The target is the membrane-bound lysozyme inhibitor of c-type lysozyme from Rhizobiaceae: MSRTKNGMPALAGAVFLMSLTPAFAEDKTGVIYRCDDGKGVTASFLTASNEVLLTTDGQSFRLPQGLSGSGARYTDGSVLFWIKGNDAQLEAPGRSTSCHVQ

The starting binder is an antibody Fv: VH: QVQLVQSGAEVKKPGASVKVSCKASGYTFTKYTINWMRQAPGQGLEWMGWIDTELGSTTYADKFQGRVTFTLDTSISTAYMELSRLRSDDTAVYYCARQGGGTDTVAGFDIWGQGTLVTVSS VL: DVVMTQSPLSLPVTLGQPASISCRSSQSLQSSDSENDLHWYLQKPGQSPQLLIYEASNRFSGVPDRFSGSGSGTDFTLKISRVEAEDVGVYYCMQEGFKTYTFGQGTKLEIK

Here is the predicted structure of the unmutated complex.
């Protein structure tokens, strides 16, 4: 499950002195989205480089995180994967669809 | 002091291009997107698109796709909007505005430039 | 495409009285984490727009507490509890979509 809002997870914000775990440093792998166009997306979030690895429709993309007013936006200029909560938008040549965490 | 300062008013003929600058000061330029809007005389606000100041990627509103180009010079904290093949109905005040792109920033457009009047007449 | 519809488009108000402005979207603006990507701006005569309310209900820094925002999903309201002379201008709602942003048509508030 990915975090899609710009902001700290609730656990991190509440426990400055008690948080000894590296939860925000770890990658999140294999997050599965179901998309309205009937195809799936598997997303792996690489926290060290602020990137996402997407696998969808037989293709793979490595997208850096860009700026956003809300959620987390990943794009290489041609492919866009923008997550807000459990919702996401995927744009690629010939493909525009909304997706939801499964 | 956080501000966006735009270039001065322009008068153009139909068919020409215009390039408006938007210089940021008082904040880290690459932490905020730059959005462009316009407002024709007596009309409402219209969003034209935005540029990611960190990555340089752009999003253009469909109406302007193919006529507008956003660019940056990050060395001087400046964004540019160029609109080509001008028509009389492109006469408007053009605004830049920033939007926060991080967890400790306010959503929405919290700082706006002063506006740049572009008049297109034959 | 999301369409934002404001009402009323013209709002004459007596000084000291409340005012209410409605903004309706053609699609829900509430994300699955319950946030609403809807912002309110005021454009005073001769000025650039200024942020009043972000994410439906949060007052921006320096905005008087007589301004409040509410709503979720498709229906949003900006309220002014007691209109003052400096509140004159055009009020815009704006939705923040994944790719595109859309302004409402504007509501011109005047003192009658």
């Amino acid at each position: 499950m990915s975090r899609t809002k710009n902001g700290m997870p609730a656990l991190a914000g509440a426990v400055f002195l008690m948080s000894l775990t590296p939860a925000f440093a770890e990658d999140k792998t294999g997050v599965i989205y179901r998309c309205d166009d009937g195809k799936g997306v598997t997303a792996s979030f690489l926290t060290a480089s602020n990137e996402v690895l997407l696998t969808t429709d037989g293709q793979s993309f490595r997208l850096p995180q860009g700026l956003s007013g809300s959620g987390a936006r990943y794009t290489d200029g041609s492919v866009l994967f923008w997550i807000k909560g459990n919702d996401a938008q995927l744009e690629a040549p010939g493909r525009s669809t909304s997706c939801h965490v499964q | 002091q956080v501000q966006l300062v735009q270039s001065g008013a322009e008068v153009k003929k139909p068919g020409a291009s215009v390039k408006v600058s938007c210089k940021a000061s008082g904040y880290t330029f690459t932490k905020y997107t730059i959005n462009w809007m316009r407002q024709a005389p007596g009309q409402g606000l219209e969003w034209m698109g935005w540029i990611d100041t960190e990555l340089g990627s752009t999003t253009y509103a469909d109406k302007f796709q193919g006529r507008v180009t956003f660019t940056l010079d990050t060395s001087i904290s400046t964004a540019y909007m160029e609109l080509s093949r001008l028509r009389s109905d492109d006469t408007a005040v053009y605004y830049c505005a920033r939007q926060g792109g991080g967890t400790d920033t306010v959503a929405g457009f919290d700082i706006w430039g002063q506006g740049t009047l572009v008049t297109v007449s034959s | 495409d999301v369409v934002m519809t404001q009402s009323p488009l013209s709002l004459p108000v007596t000084l000291g009285q409340p005012a209410s402005i409605s903004c309706r979207s053609s699609q829900s603006l509430q994300s699955s984490d319950s946030e609403n990507d809807l912002h309110w701006y005021l454009q005073k005569p001769g000025q650039s727009p200024q942020l009043l309310i972000y994410e439906a209900s949060n007052r921006f820094s320096g905005v008087p507490d007589r301004f409040s925002g509410s709503g979720s999903g498709t229906d949003f309201t900006l309220k002014i509890s007691r209109v003052e002379a400096e509140d004159v201008g055009v009020y815009y709602c704006m939705q923040e979509g994944f790719k595109t942003y859309t302004f409402g048509q504007g509501t011109k508030l005047e003192i009658k």

The site spans a target loop, Gln65 to Ser70, and neighbouring strands bearing Arg73, Trp82 and Lys84. At the start, the heavy chain gathers around Leu67 and Arg73, while the light chain covers the surface near Trp82 and Lys84.

Binder residues carry H: for heavy or L: for light and are numbered sequentially along each chain; target residues have no prefix. Each variant is made from, and compared with, the best design so far, called the reference. Every binding verdict is computed from predicted structures, and nothing is measured.

Problem. Can you tell me whether the variant with tryptophan in place of H:Thr53 and asparagine in place of H:Ala107 loses or gains affinity?

Solution. It loses a great deal of predicted affinity. The original residues only graze Leu67 and Gly69, respectively. The variant cannot be placed reliably on the target, so contacts cannot tell us which change is responsible.

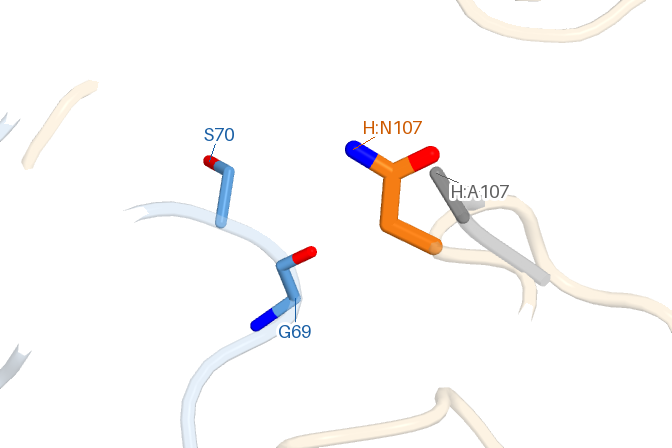
Asparagine in place of H:Ala107, laid onto the reference pose near Gly69 and Ser70, with the old side chain gray, the new one orange and target residues blue. Here and below, any dashes link polar atoms that lie close in one sampled model; the text goes by what most predictions agree on, which may be fewer bonds.

Problem. Would aspartate in place of H:Ser57 improve our hit?

Solution. Yes, a predicted improvement, and this becomes the reference. In CDR-H2, serine only brushes Arg73 and Thr75. Aspartate forms a salt bridge with Arg73, joining H:Asp52 around that positive charge, which probably explains the gain.

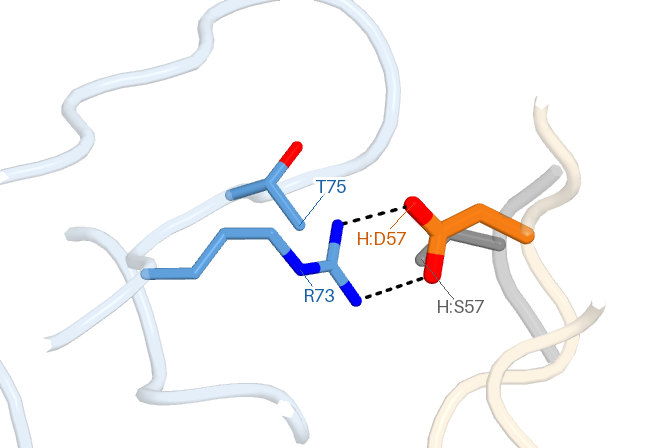
Aspartate in place of H:Ser57, with Arg73 and Thr75.

Problem. Does glutamate in place of H:Asp104 help or hurt?

Solution. Neither, in the prediction. This CDR-H3 aspartate hardly reaches Lys5, and the longer acid finds no lasting partner, so little seems to be at stake.

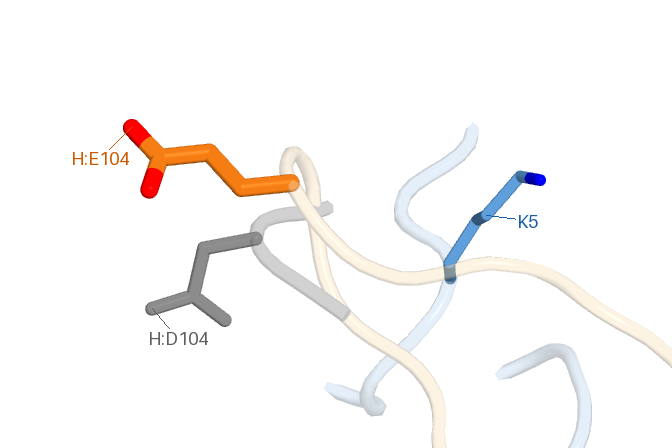
Glutamate in place of H:Asp104, with Lys5.

Problem. Is binding gained or reduced with tryptophan in place of H:Thr53 and isoleucine in place of L:Phe98?

Solution. Predicted binding is greatly reduced, and no dependable pose emerges. The CDR-L3 phenylalanine lies against Trp82, Lys84 and Asp87 to Gln89, a patch that isoleucine may cover poorly. But H:Trp53 has now appeared in both poor variants, so we cannot single out the missing ring.

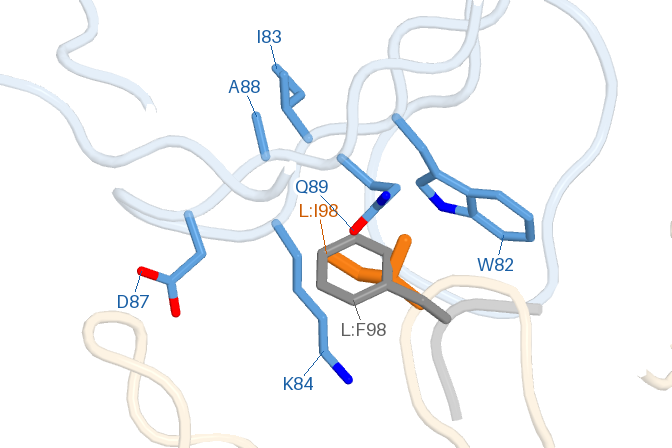
Isoleucine in place of L:Phe98, with Trp82, Lys84 and Gln89.

Problem. With leucine in place of H:Thr33, would you say affinity is lost or gained?

Solution. The variant gains predicted affinity and becomes the reference. Threonine in CDR-H1 rests against Leu67, whereas leucine also reaches Ser68. A longer nonpolar side chain plausibly fits this loop more fully. Elsewhere, the L:Phe98 backbone gains a hydrogen bond to Lys84.

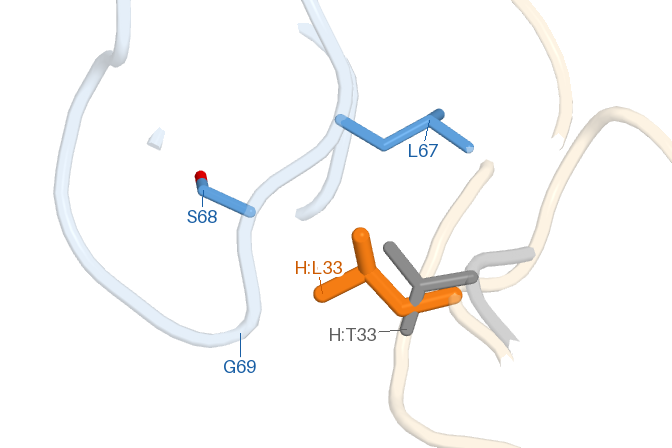
Leucine in place of H:Thr33, with Leu67, Ser68 and Gly69.

Problem. Would we improve on the reference with aspartate in place of H:Gln99 and leucine in place of L:Asp33?

Solution. No, it is predicted to be a lateral move. The shorter aspartate largely gives up glutamine's packing against Gly69, while leucine settles against Gly85. The effects may cancel, or both may be small.

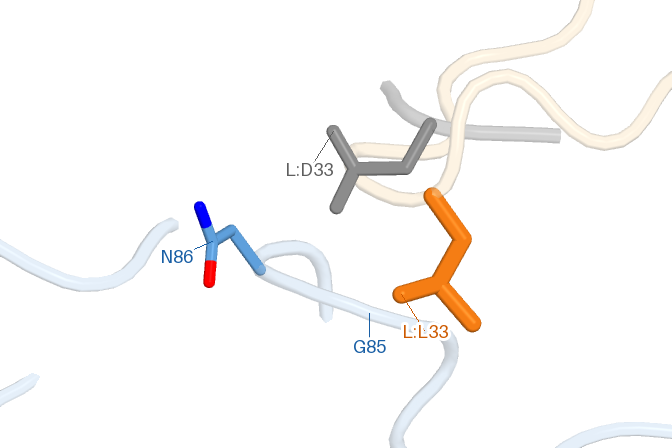
Leucine in place of L:Asp33, with Gly85 and Asn86.

Problem. Does aspartate in place of L:Gly97 help or hurt?

Solution. Neither, as modelled. Glycine's backbone hydrogen bond to Lys84 disappears, and aspartate makes no steady contact. Neighbouring L:Glu96 gains a salt bridge to Lys84, perhaps compensating, while L:Lys99 leaves Leu80.

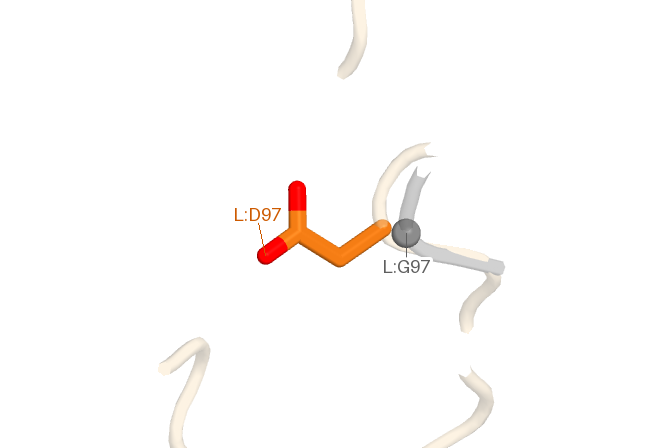
Aspartate in place of L:Gly97, with no target residue near enough to draw.

Problem. Is binding gained or reduced with arginine in place of L:Ser32?

Solution. Neither; predicted binding is about unchanged. This CDR-L1 serine skims Asn86, Asp87 and His100, and arginine makes a hydrogen bond to His100. That bond may barely repay the cost of restraining a long, flexible side chain.

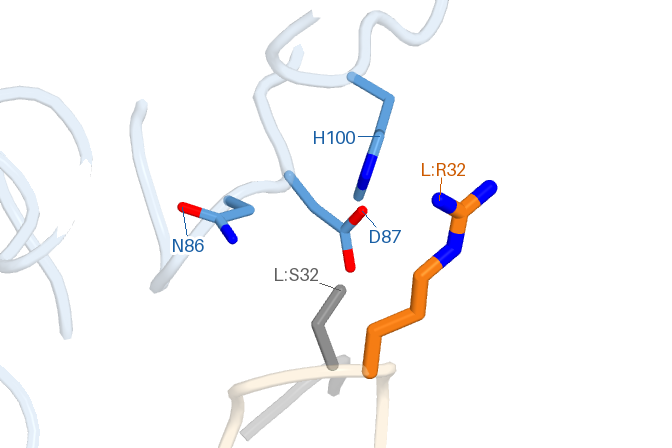
Arginine in place of L:Ser32, with Asn86, Asp87 and His100.

Problem. Can you tell whether asparagine in place of H:Leu33, with serine in place of H:Gly102, loses or gains affinity?

Solution. It loses heavily in the prediction, and the pose shifts. Asparagine still touches Leu67 and bonds to its backbone, but loses Ser68. Serine, replacing a glycine that grazed Arg3 and Thr4, meets Ser68 backbone to backbone. New hydrogen bonds may be poor payment for leucine's nonpolar packing, though neither change is isolated.

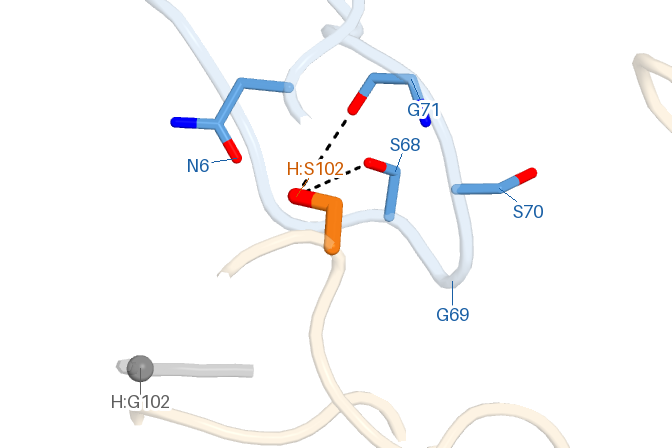
Serine in place of H:Gly102 near Ser68, Gly69 and Ser70, with the old binder laid onto the new pose.

Problem. Would lysine in place of H:Glu54, together with aspartate in place of L:Gly97, improve our hit?

Solution. Yes, a computed improvement, and both changes enter the reference. Lysine keeps the packing against Leu67 and donates a hydrogen bond to the Gln65 backbone, which a charged glutamate side chain cannot do. Aspartate gives up glycine's bond to Lys84, and light-chain contacts rearrange, with L:Ser31 engaging Asp87 and L:Asp33 meeting Lys84. Since aspartate alone is neutral, lysine probably drives the gain, although the two may cooperate.

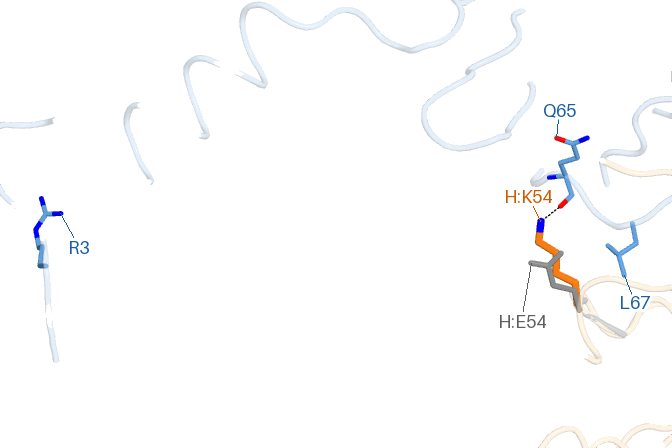
Lysine in place of H:Glu54, with Arg3, Gln65 and Leu67.

Problem. Does leucine in place of L:Gln30 help or hurt?

Solution. Neither, by prediction. Leucine cannot keep glutamine's hydrogen bond to Gln89. L:Ser31 also releases Asp87, while L:Ser32 bonds to the Asn86 backbone, suggesting that CDR-L1 trades polar contacts cheaply.

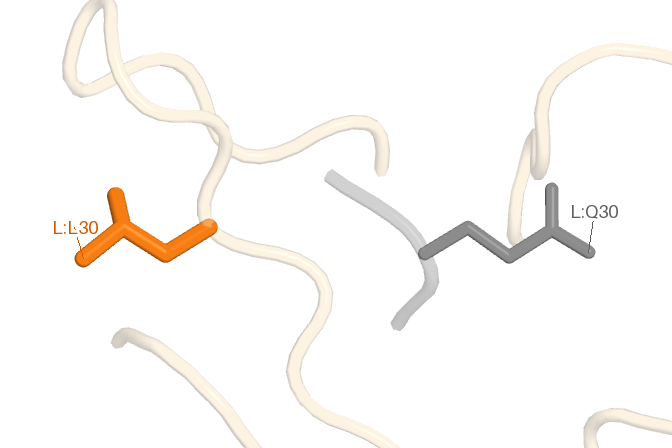
Leucine in place of L:Gln30, with the old binder laid onto the new pose and no target residue near enough to draw.

Problem. Is binding gained or reduced with glycine in place of L:Ser34?

Solution. Neither; modelled binding stays about level. Removing the hydroxyl removes a hydrogen bond to Lys84, but neighbours find contacts with Gly85 and Asn86 as others lapse. Again, this loop appears adaptable.

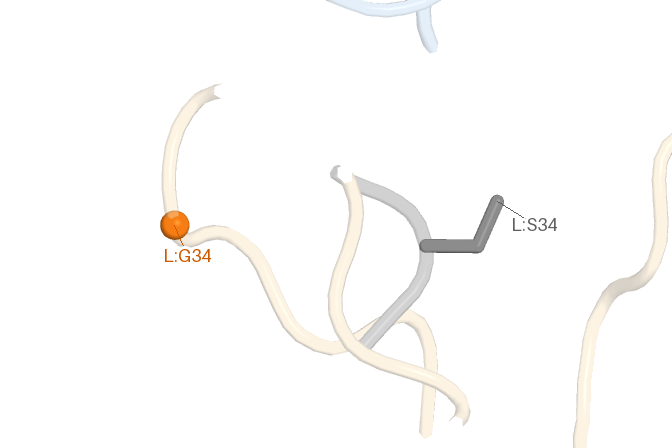
Glycine in place of L:Ser34, with the old binder laid onto the new pose and no target residue within drawing range.

Problem. Tell me, does the variant with isoleucine in place of H:Asp52 and serine in place of L:Glu96 lose or gain affinity?

Solution. It suffers a large predicted loss. Isoleucine lies against Leu67 and Arg73 but can make neither aspartate's hydrogen bond to the Leu67 backbone nor its salt bridge to Arg73. The binder shifts, and H:Lys54 loses its contacts. Position L:96 is marginal before and after, so H:Ile52 is the likelier cause, though untested alone.

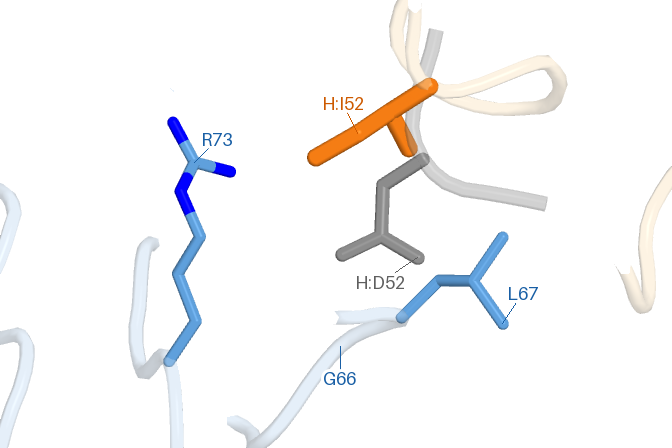
Isoleucine in place of H:Asp52, with Gly66, Leu67 and Arg73.

Problem. Would threonine in place of H:Leu33 improve on the reference?

Solution. No, a predicted setback. Returning to threonine keeps the Leu67 contact but loses Ser68, supporting the idea that leucine's reach matters. Leucine stays.

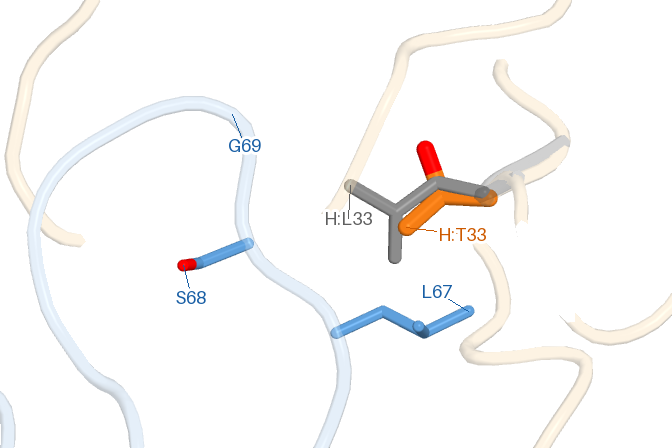
Threonine in place of H:Leu33, with Leu67, Ser68 and Gly69.

Problem. Does tyrosine in place of H:Gln99 help or hurt?

Solution. It hurts predicted binding. Both side chains sit against Gly69, so the local contacts do not explain why. The light chain loses contacts at Asp87 and Lys84 and gains others at Ser70 and Asn86, but similar exchanges occur in neutral variants.

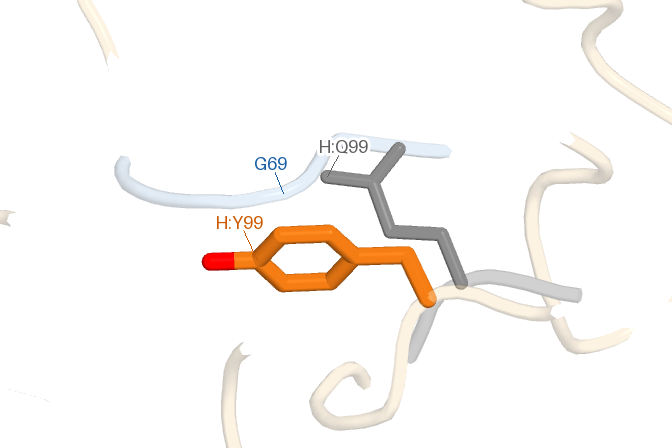
Tyrosine in place of H:Gln99, with Gly69.

Problem. Is binding gained or reduced with alanine in place of H:Thr30 and serine in place of L:Asp37?

Solution. Neither; expected binding is much the same. Alanine, like threonine, only brushes Leu67. Serine gives up aspartate's salt bridge to Lys84 and hydrogen bond to Ser70, so these apparently add little, perhaps because water serves those groups nearly as well.

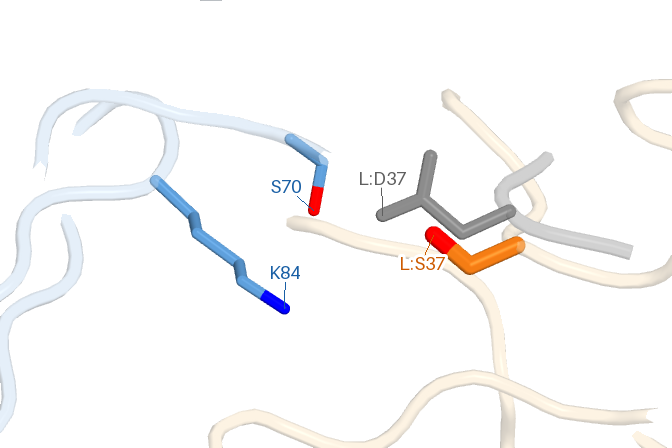
Serine in place of L:Asp37, with Ser70 and Lys84.

Problem. Would you expect tryptophan in place of H:Asp52 and histidine in place of H:Gly100 to lose or gain affinity?

Solution. The variant loses predicted affinity sharply. Tryptophan leans on Gly66 and Leu67 but lacks aspartate's bonds to Arg73 and the Leu67 backbone. Histidine, like glycine, scarcely meets the target loop. The pose moves, and H:Lys54 and H:Leu55 lose their hold. Lost charge pairing and added bulk could both contribute.

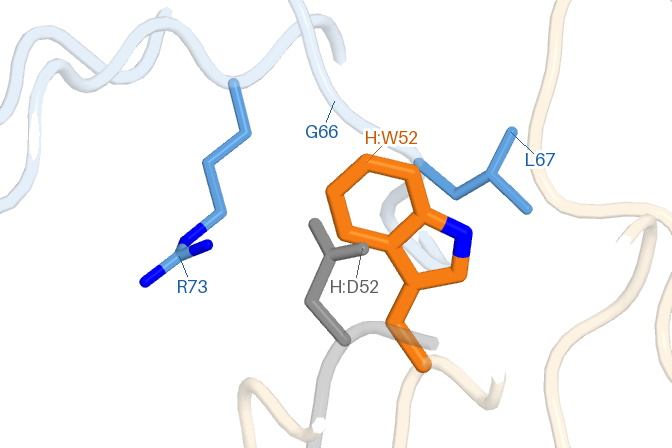
Tryptophan in place of H:Asp52, with Gly66, Leu67 and Arg73.

The best design carries H:Leu33, H:Lys54, H:Asp57 and L:Asp97. Its interface is confidently modelled, and it is predicted to bind far better than the start. Its sequence is: VH: QVQLVQSGAEVKKPGASVKVSCKASGYTFTKYLINWMRQAPGQGLEWMGWIDTKLGDTTYADKFQGRVTFTLDTSISTAYMELSRLRSDDTAVYYCARQGGGTDTVAGFDIWGQGTLVTVSS VL: DVVMTQSPLSLPVTLGQPASISCRSSQSLQSSDSENDLHWYLQKPGQSPQLLIYEASNRFSGVPDRFSGSGSGTDFTLKISRVEAEDVGVYYCMQEDFKTYTFGQGTKLEIK

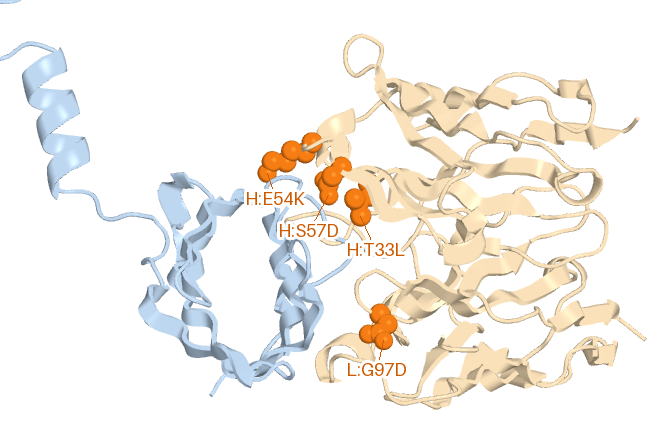
The final complex, with the target pale blue, the binder pale orange and side chains that differ from the start as orange spheres.

What, then, does this target want? The predictions favor acidic side chains at H:52 and H:57 around Arg73, nonpolar leucine at H:33 against Leu67 and Ser68, and probably lysine at H:54 reaching the Gln65 backbone. Glutamine is preferred to tyrosine at H:99. Aromatic H:Trp50 and L:Phe98 lie against Trp82 in both the starting and final designs, though no variant isolates their worth.

The predictions argue against trading H:Asp52 for a hydrophobic residue or putting tryptophan at H:53, with the caution that those changes always come paired with others, and against shorter polar residues at H:33. The light chain's polar contacts around Lys84 appear far more forgiving, and adding or removing a hydrogen bond there does little by itself to predicted binding.